# Side-chain choices for a minibinder against a peptidoglycan-binding protein

The target was a peptidoglycan-binding protein, or possibly one domain of it, with this sequence: MATLLPFEESAAHTLGIEGGYSDHPSDRGGATQWGITEAVARADGYTGAMADLPKARALSIYRRLYWDRIGLDWIAAVDRDTAAELFDTAVNMGVGVAVTFLQRVLNALNRQGRDYPDLKVDGSAGPATAAALRALIARRGIVGRNAVLIYLNALQGARYIELAELRAANEDFVLGWAQRVAFTFPPTIRKAA

The site combined helical surface with an adjoining loop, and the 63-residue binder facing it started as: SREEKFEALKEKFLEFLKEKGLSIDLDPKQTLDAVVDFYLEFVPDDEDKRKLYYELVEWFLSQ

Folding the sequences together gives this model.
């Protein structure tokens, strides 16, 4: 498989929108195949038949609504796996939630400000959040970076349980949500001990 | 004033770059490395300077 750009990798992982079988920008799989609602497509300015929504248009919509909105280019420049994890959380739980998770984790790991100051937990993954992640990796290496991914998964899992507790209808989905939290850790996590 | 403290921090950062032989015209990765090194070396355990650090980061990366 050719090396993907960070967003393309995340789209394949989280959405199943791959460049594999049909690697054509004009692929007419339709809005249902891409997971795009009519309301979202029309708000984006798409005027064609929903069954004809191109893959390239669907990717553009996801990039604009999620990836670009929360500044994941900044995070991906520091660590692609963290950006991918945030994208997955943003698609499933909301963009503000995903970023607050990262900011909370980074604040908990800064060794009382010795490595970087507490971030404002504001739901925006701008340059300050990227600088904090970079500092964590500079000071604590791969072990620190893997800890970030572990805690992001833990917060995601805790949120799914909270959603099930708030609404009984959500209990029909809890097992499926658990499968989404089962992020595959890089091999180095298992060898760091 | 807060504005005076921030301008002093900016000037100190620019001196830090000059001392390291770096231009103000850095790419984003070099910029992130530079601001992180500056914090670790020159931003003391001073709450006012810690609060201003992220403002410095955002200012520099918006240049």
């Amino acid at each position: 498989m050719a090396t993907l750009l960070p967003f393309e990798e995340s789209a394949a992982h989280t959405l199943g929108i791959e460049g594999g079988y049909s690697d054509h920008p004009s692929d007419r799989g339709g809005a249902t195949q891409w997971g795009i609602t009519e309301a979202v497509a029309r708000a984006d300015g798409y005027t064609g038949a929903m069954a004809d929504l191109p893959k390239a248009r669907a990717l553009s919509i996801y990039r604009r609504l999620y990836w670009d909105r929360i500044g994941l280019d900044w995070i991906a420049a520091v660590d692609r796996d963290t950006a991918a994890e945030l994208f997955d959380t943003a698609v499933n739980m909301g963009v503000g939630v995903a970023v607050t998770f990262l900011q909370r984790v980074l604040n908990a790991l800064n060794r009382q400000g010795r490595d970087y100051p507490d971030l404002k937990v504001d739901g925006s993954a701008g340059p300050a959040t990227a600088a904090a992640l970079r500092a964590l990796i500079a000071r604590r290496g791969i072990v620190g970076r893997n800890a970030v991914l572990i805690y992001l998964n833990a917060l995601q899992g805790a949120r799914y349980i909270e959603l099930a507790e708030l609404r009984a209808a959500n209990e029909d989905f809890v097992l499926g949500w658990a499968q989404r939290v089962a992020f595959t850790f890089p091999p180095t996590i298992r060898k760091a001990a | 004033s807060r504005e005076e403290k921030f301008e002093a921090l900016k000037e100190k950062f620019l001196e830090f770059l000059k001392e390291k032989g770096l231009s103000i015209d850095l790419d984003p990765k070099q910029t992130l490395d530079a601001v992180v090194d500056f914090y670790l070396e020159f931003v003391p355990d001073d709450e006012d300077k810690r609060k201003l650090y992220y403002e410095l980061v955002e200012w520099f990366l918006s240049q």

On the target, W74 and its neighbors formed one helical patch, P127 through R139 formed another, and the loop ran from G113 to L119. The binder met them with its second and third helices. All structures and effects described here were computed, not measured in an experiment. Each round was compared with the parent sequence, meaning the best design up to that point.

## Helix 2 and the loop after it

Round 1 substituted the binder's proline in helix 2, P28M, and the edited binder was predicted to bind far more strongly. Proline had touched only target W74, whereas methionine reached D73, W74 and A77. Elsewhere, binder E58 gained a hydrogen bond to the backbone of target A128. The longer, flexible side chain probably covered this patch more fully. P28M was carried forward.

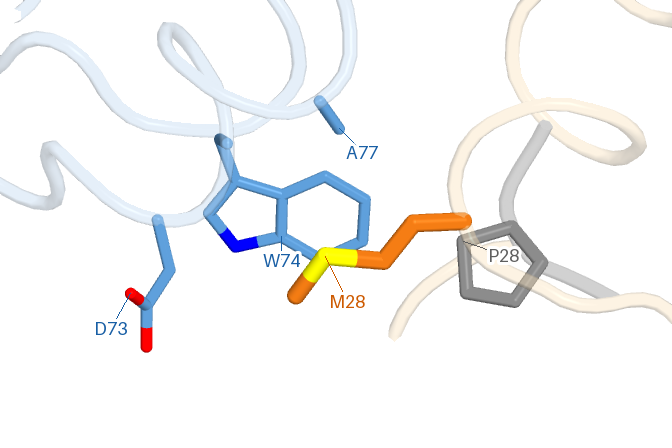
P28M beside target D73, W74 and A77, with the old side chain in gray, the new one in orange and target residues in blue. Each close-up shows one of several predicted models, with close polar atoms joined by dashes; the description keeps to bonds found in a majority of the models.

Given L40F and P44I together in round 2, the model expected improved binding. Binder F40 kept leucine's contact with target R139 and exchanged D115 for A135, while I44 rested against target R114, which proline had only grazed. Binder D45 formed a salt bridge with that arginine, and binder T31 met target W74. Binder Y39 moved its hydrogen bond from the backbone of target G113 to that of R114, while M28 and R50 let go of target A77 and Q112, respectively.

Larger nonpolar side chains plausibly buried more surface, but this round could not divide the credit. Both substitutions entered the parent sequence.

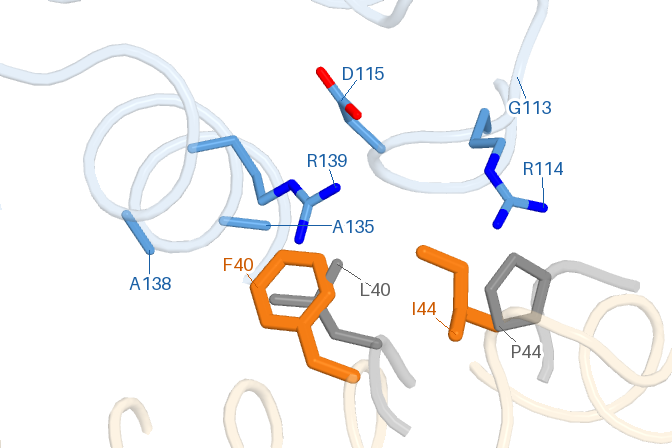
L40F and P44I with target R114, D115, A135 and R139.

Round 3 paired L32I with Y39F, and the predicted consequence was roughly preserved binding. Binder I32 still touched target W74 and A130, trading A131 for V78 and R134. F39 lacked the hydroxyl for the backbone hydrogen bond, but its ring stayed against target D115, Y116 and P117. Binder I44 and D45 lost target R114, while binder D37 gained a salt bridge to target R134. Either the retained packing sufficed or the changes offset each other. Neither substitution was kept.

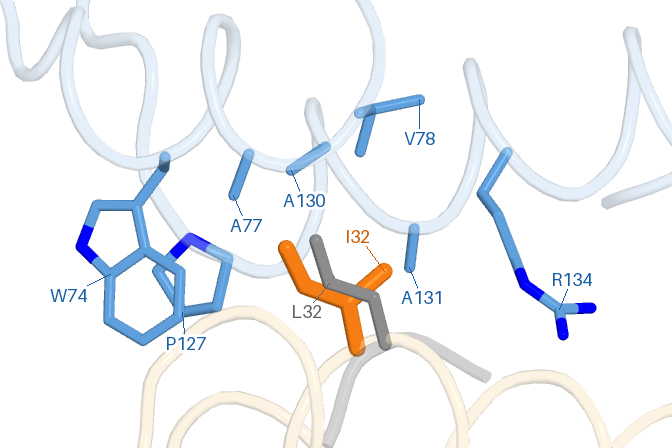
L32I among target W74, V78, A130, A131 and R134.

## Helix 3 across the target loop

After Y54Q in round 4, the computed affinity was much lower. Glutamine preserved tyrosine's hydrogen bond to the backbone of target P117, but lost the ring's packing against P117, L119 and A128. That suggested these nonpolar target residues needed a hydrophobic partner, for which a hydrogen bond was no replacement. The parent sequence kept Y54.

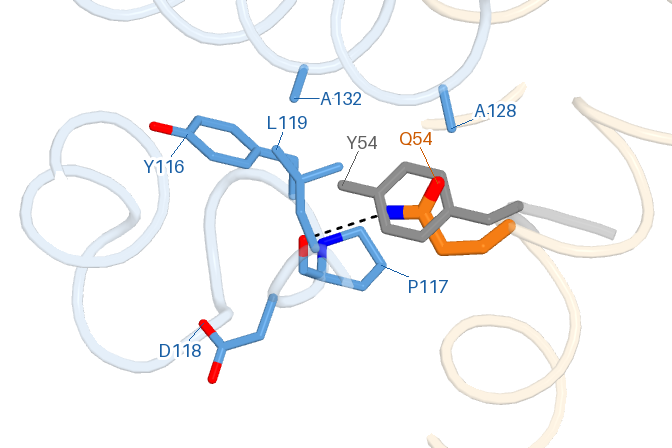
Y54Q facing target P117, L119 and A128.

In round 5's E58D variant, the binder's modelled hold was essentially unchanged. Glutamate had lain against target P127 and hydrogen-bonded to the backbone of A128. Aspartate, one methylene shorter, only brushed A128, so those contacts apparently contributed little on balance. E58 stayed.

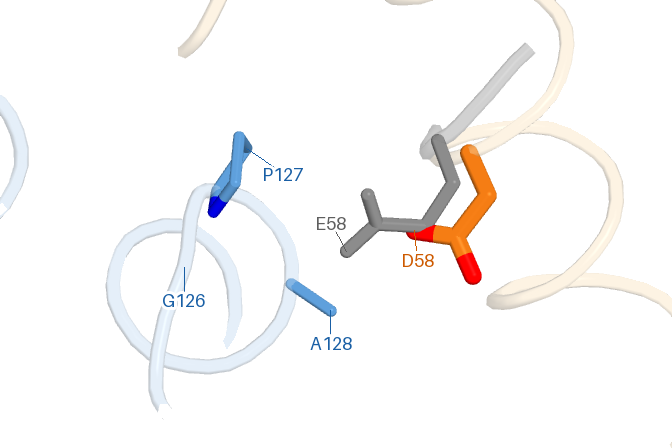
E58D near target G126, P127 and A128.

## Around the target's arginines

When the binder was edited by F40Q in round 6, it was predicted to bind far less strongly. The ring had packed against target A135 and R139, but glutamine merely skimmed R114, D115 and R139. Binder V36 also lost target A131, and binder Y39 and D45 lost their polar links to target R114. An aromatic face can cover both an alanine methyl group and an arginine's long side chain, which a flexible amide probably did poorly. F40 was retained.

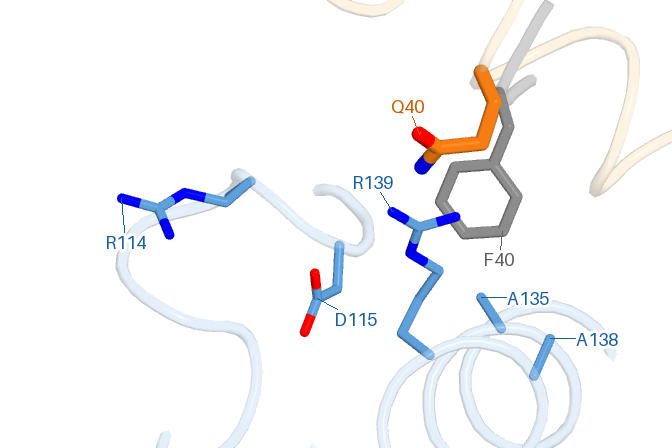
F40Q with target R114, D115, A135 and R139.

Given I44A in round 7, the model expected more or less unaltered binding. Alanine hardly reached target R114, binder D45 lost its salt bridge there, and binder Y39 switched its hydrogen bond back to the backbone of target G113. The R114 contacts therefore looked dispensable, which pointed to L40F as the likelier source of the gain in round 2. The parent sequence kept I44.

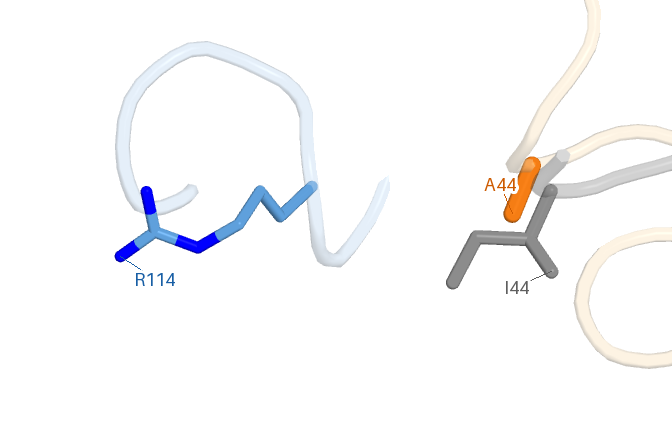
I44A next to target R114.

Round 8 combined V36M and R50L, with greatly weakened binding as the predicted consequence. In the parent sequence, V36 sat against target A131, R134 and A135, while R50 only grazed the target loop. The variant could not be placed reliably, so there were no new contacts to read. Methionine may have been too long to fit between the closely apposed helices, but R50L could also have contributed. Both were dropped.

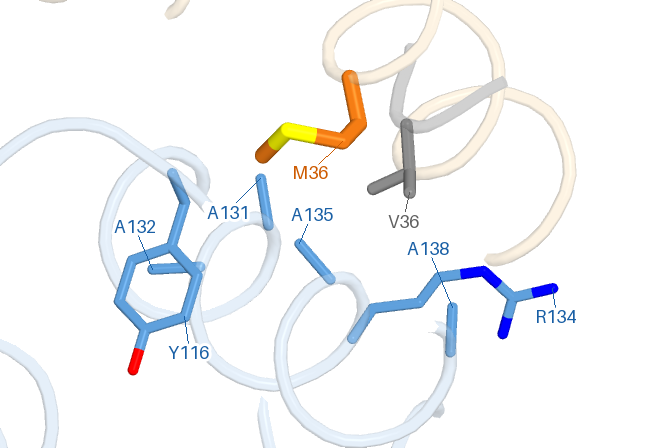
V36M opposite target A131, R134 and A135.

After F40E in round 9, the predicted affinity was far lower, and no trustworthy binding geometry emerged. A salt bridge to target R139 might have seemed plausible, but glutamate removed the ring that covered A135 and R139 and would have brought negative charge near target D115. Together with F40Q, this suggested a need for nonpolar bulk, and F40 stayed.

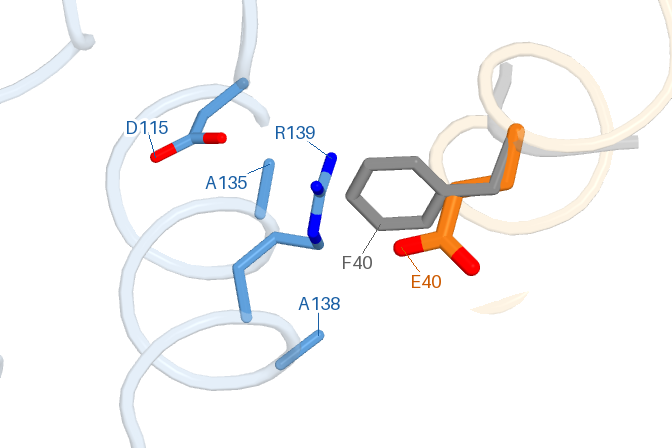
F40E beside target D115, A135, A138 and R139.

In round 10's variant, carrying D33G and I44Y, the computed hold on the target was much weaker, with no dependable docked arrangement. D33G removed the salt bridge to target R134 and put glycine, a poor helix former, into helix 2. I44Y placed a large ring where isoleucine had met target R114. The tolerance of I44A made glycine the more natural suspect, although accepting a smaller residue did not prove there was room for a larger one. Neither was kept.

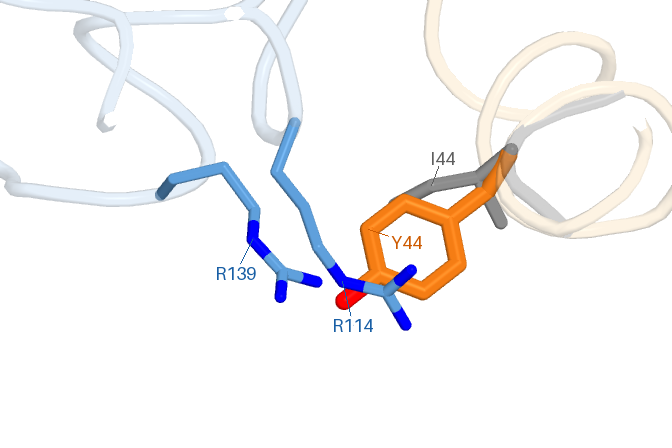
I44Y with target R114 and R139, the variant overlaid on the parent sequence's pose.

## The binder's periphery and the W74 patch

With K49E introduced in round 11, the binder was expected to bind about as strongly as before. Neither lysine nor glutamate at this helix 3 position made a persistent contact with the target, which probably explained why even a charge reversal mattered so little. K49 remained.

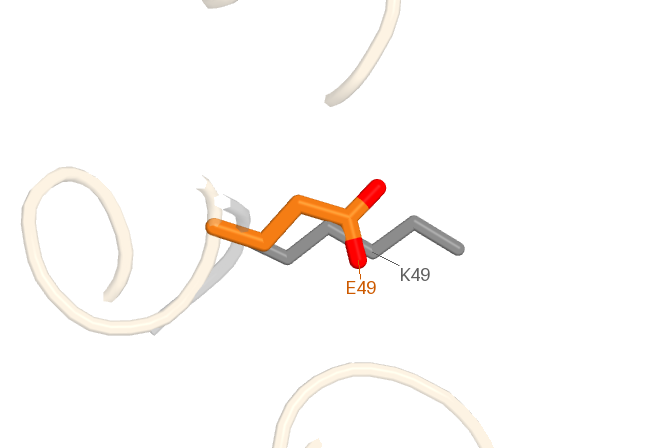
K49E on the binder, with no target residue near enough to be drawn.

Given M28F in round 12, the model expected diminished binding. Phenylalanine touched target D73 and W74 just as methionine had, so the contacts did not explain the drop. Possibly methionine's flexible chain adapted to this patch better than either a compact proline or a rigid aromatic ring. M28 was retained.

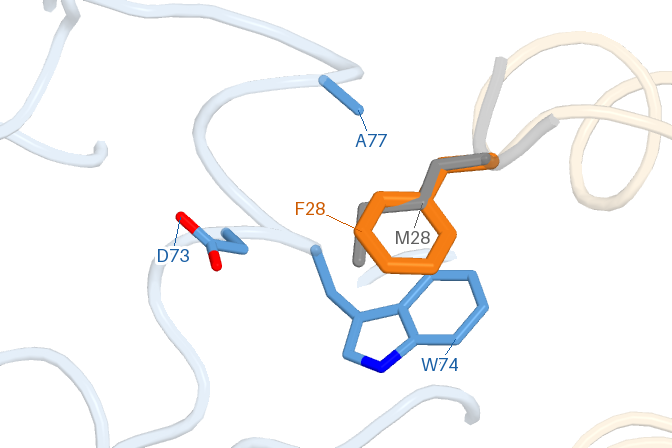
M28F against target D73, W74 and A77.

Round 13 made the neighboring substitution K29A, and the computed consequence was sharply weakened binding. Both side chains made only glancing contact with target A77. Elsewhere, binder T31 lost target W74, and binder Y39 and I44 lost their contacts with target R114. Similar R114 losses had been tolerated earlier, so the size of the penalty was not well explained. Lysine may have helped through long-range electrostatics or the seating of helix 2, and it stayed.

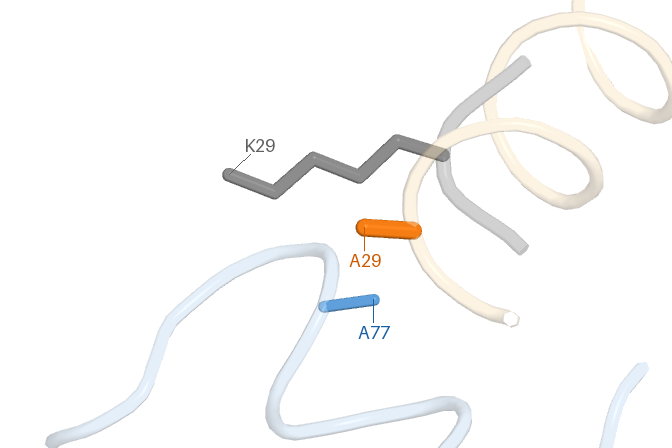
K29A near target A77.

After L32Y in round 14, the modelled affinity was far lower. Leucine had nestled among target W74, A130 and A131, whereas the tyrosine variant found no convincing placement. Since isoleucine had been accepted here alongside Y39F, the likely problem was fitting a bulky, hydroxyl-bearing ring into a snug nonpolar space. The parent sequence kept L32.

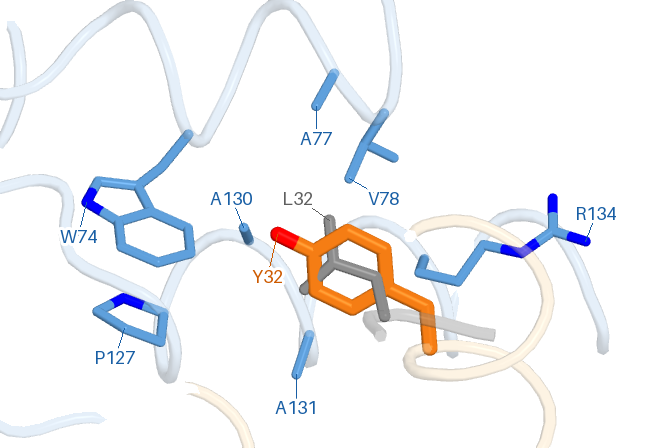
L32Y surrounded by target W74, V78, A130 and A131.

## Both binder helices, from target W74 to P117

In round 15's K29F and Y54I variant, the binder's predicted hold was much weaker. K29 had sat at the fringe near target A77, and Y54 had covered target P117, L119 and A128. The new complex was too uncertain to interpret. Both positions had already proved sensitive, so this result alone could not assign the loss to either, and the pair was discarded.

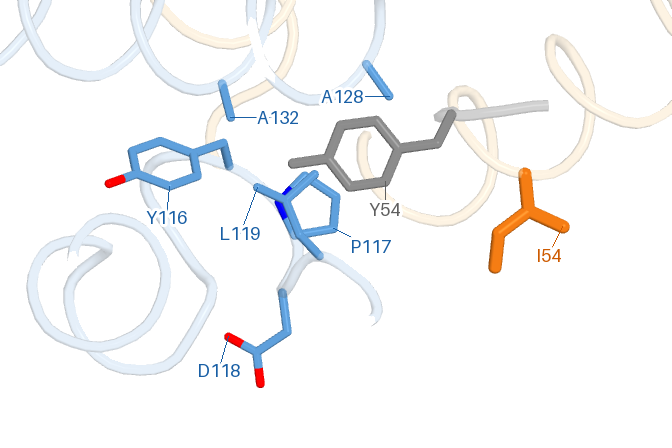
Y54I with target P117, L119 and A128, the variant superimposed on the parent sequence's pose.

When the binder was edited by L61A in round 16, it was predicted to bind more strongly. Alanine, near the end of helix 3, touched the same target residues as leucine, W74 and P127, so the contacts offered no clear reason. A small, helix-favoring side chain may have settled more comfortably against those rigid rings. L61A joined the parent sequence.

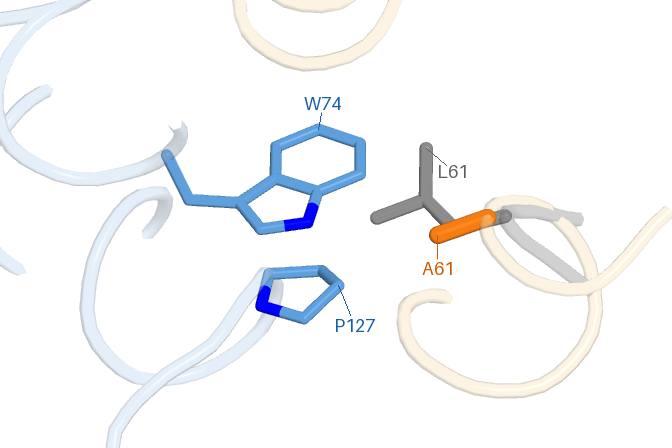
L61A beside target W74 and P127.

Given Y54I alone in round 17, the model expected essentially unaltered binding. Isoleucine lost the backbone hydrogen bond to target P117 and the contact with A128, but still packed against P117 and L119, while binder V57 picked up target A128. Unlike glutamine, it apparently supplied enough nonpolar surface. This also cast suspicion on K29F in round 15, although the parent sequence had since acquired L61A. Y54 stayed.

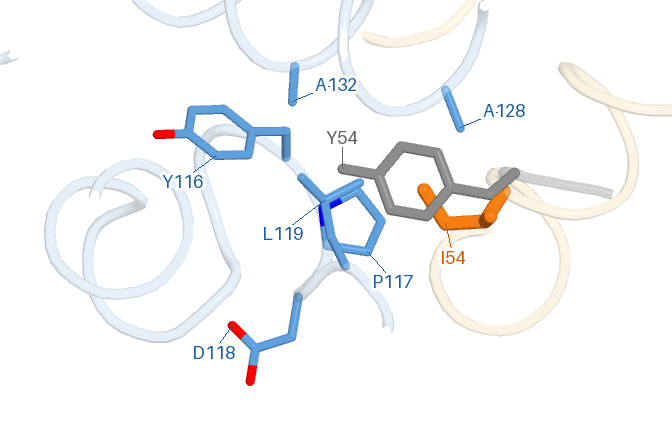
Y54I facing target P117, L119 and A128.

Round 18 tested Y54F, and the predicted consequence was binding preserved at about the same level. Removing the hydroxyl eliminated the hydrogen bond, but the ring remained on target P117, L119 and A128 and also met D118 and A132. Hydrophobic coverage again seemed to be what mattered, and the parent sequence was left as it was.

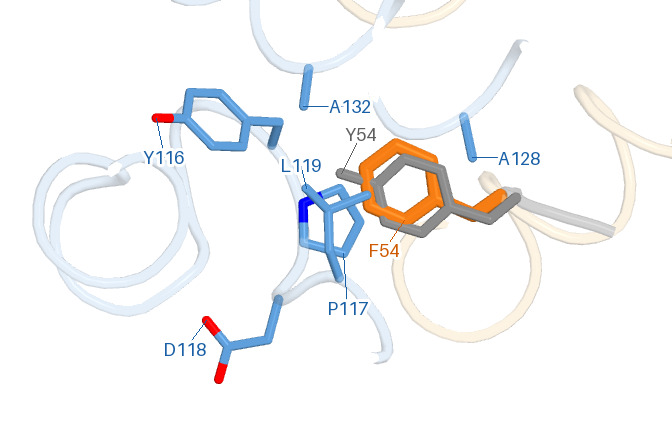
Y54F among target P117, D118, L119, A128 and A132.

## The whole interface

The best design overall came from round 16 and carried P28M, L40F, P44I and L61A. It had a confidently modelled interface and was predicted to bind far better than the starting design.

Its sequence was: SREEKFEALKEKFLEFLKEKGLSIDLDMKQTLDAVVDFYFEFVIDDEDKRKLYYELVEWFASQ

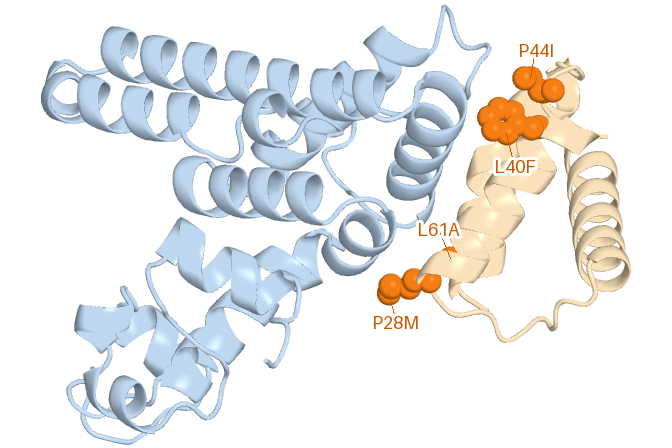
The final complex, with the target in pale blue, the binder in pale orange and side chains that differ from the start as orange spheres.

The predictions favored a largely hydrophobic face spread over two binder helices. Around target W74, that meant flexible methionine at binder position 28, a medium aliphatic residue at 32 and small alanine at 61. Along the target helix bearing R134, the preferred design had compact V36, phenylalanine at 40 and a salt bridge from D33, though V36 and D33 were never changed alone. Against the target loop, the predictions supported a ring at binder position 39 and tyrosine, phenylalanine or isoleucine at 54, with packing apparently more important than hydrogen bonds. They also favored keeping binder K29, despite its slight direct contact.

The choices to avoid, according to the model, were glutamine or glutamate at binder position 40, glutamine at 54, alanine at 29, and the aromatic replacements tried at 28 and 32. There was more latitude at the edges, where I44A, K49E and E58D each left predicted binding about the same.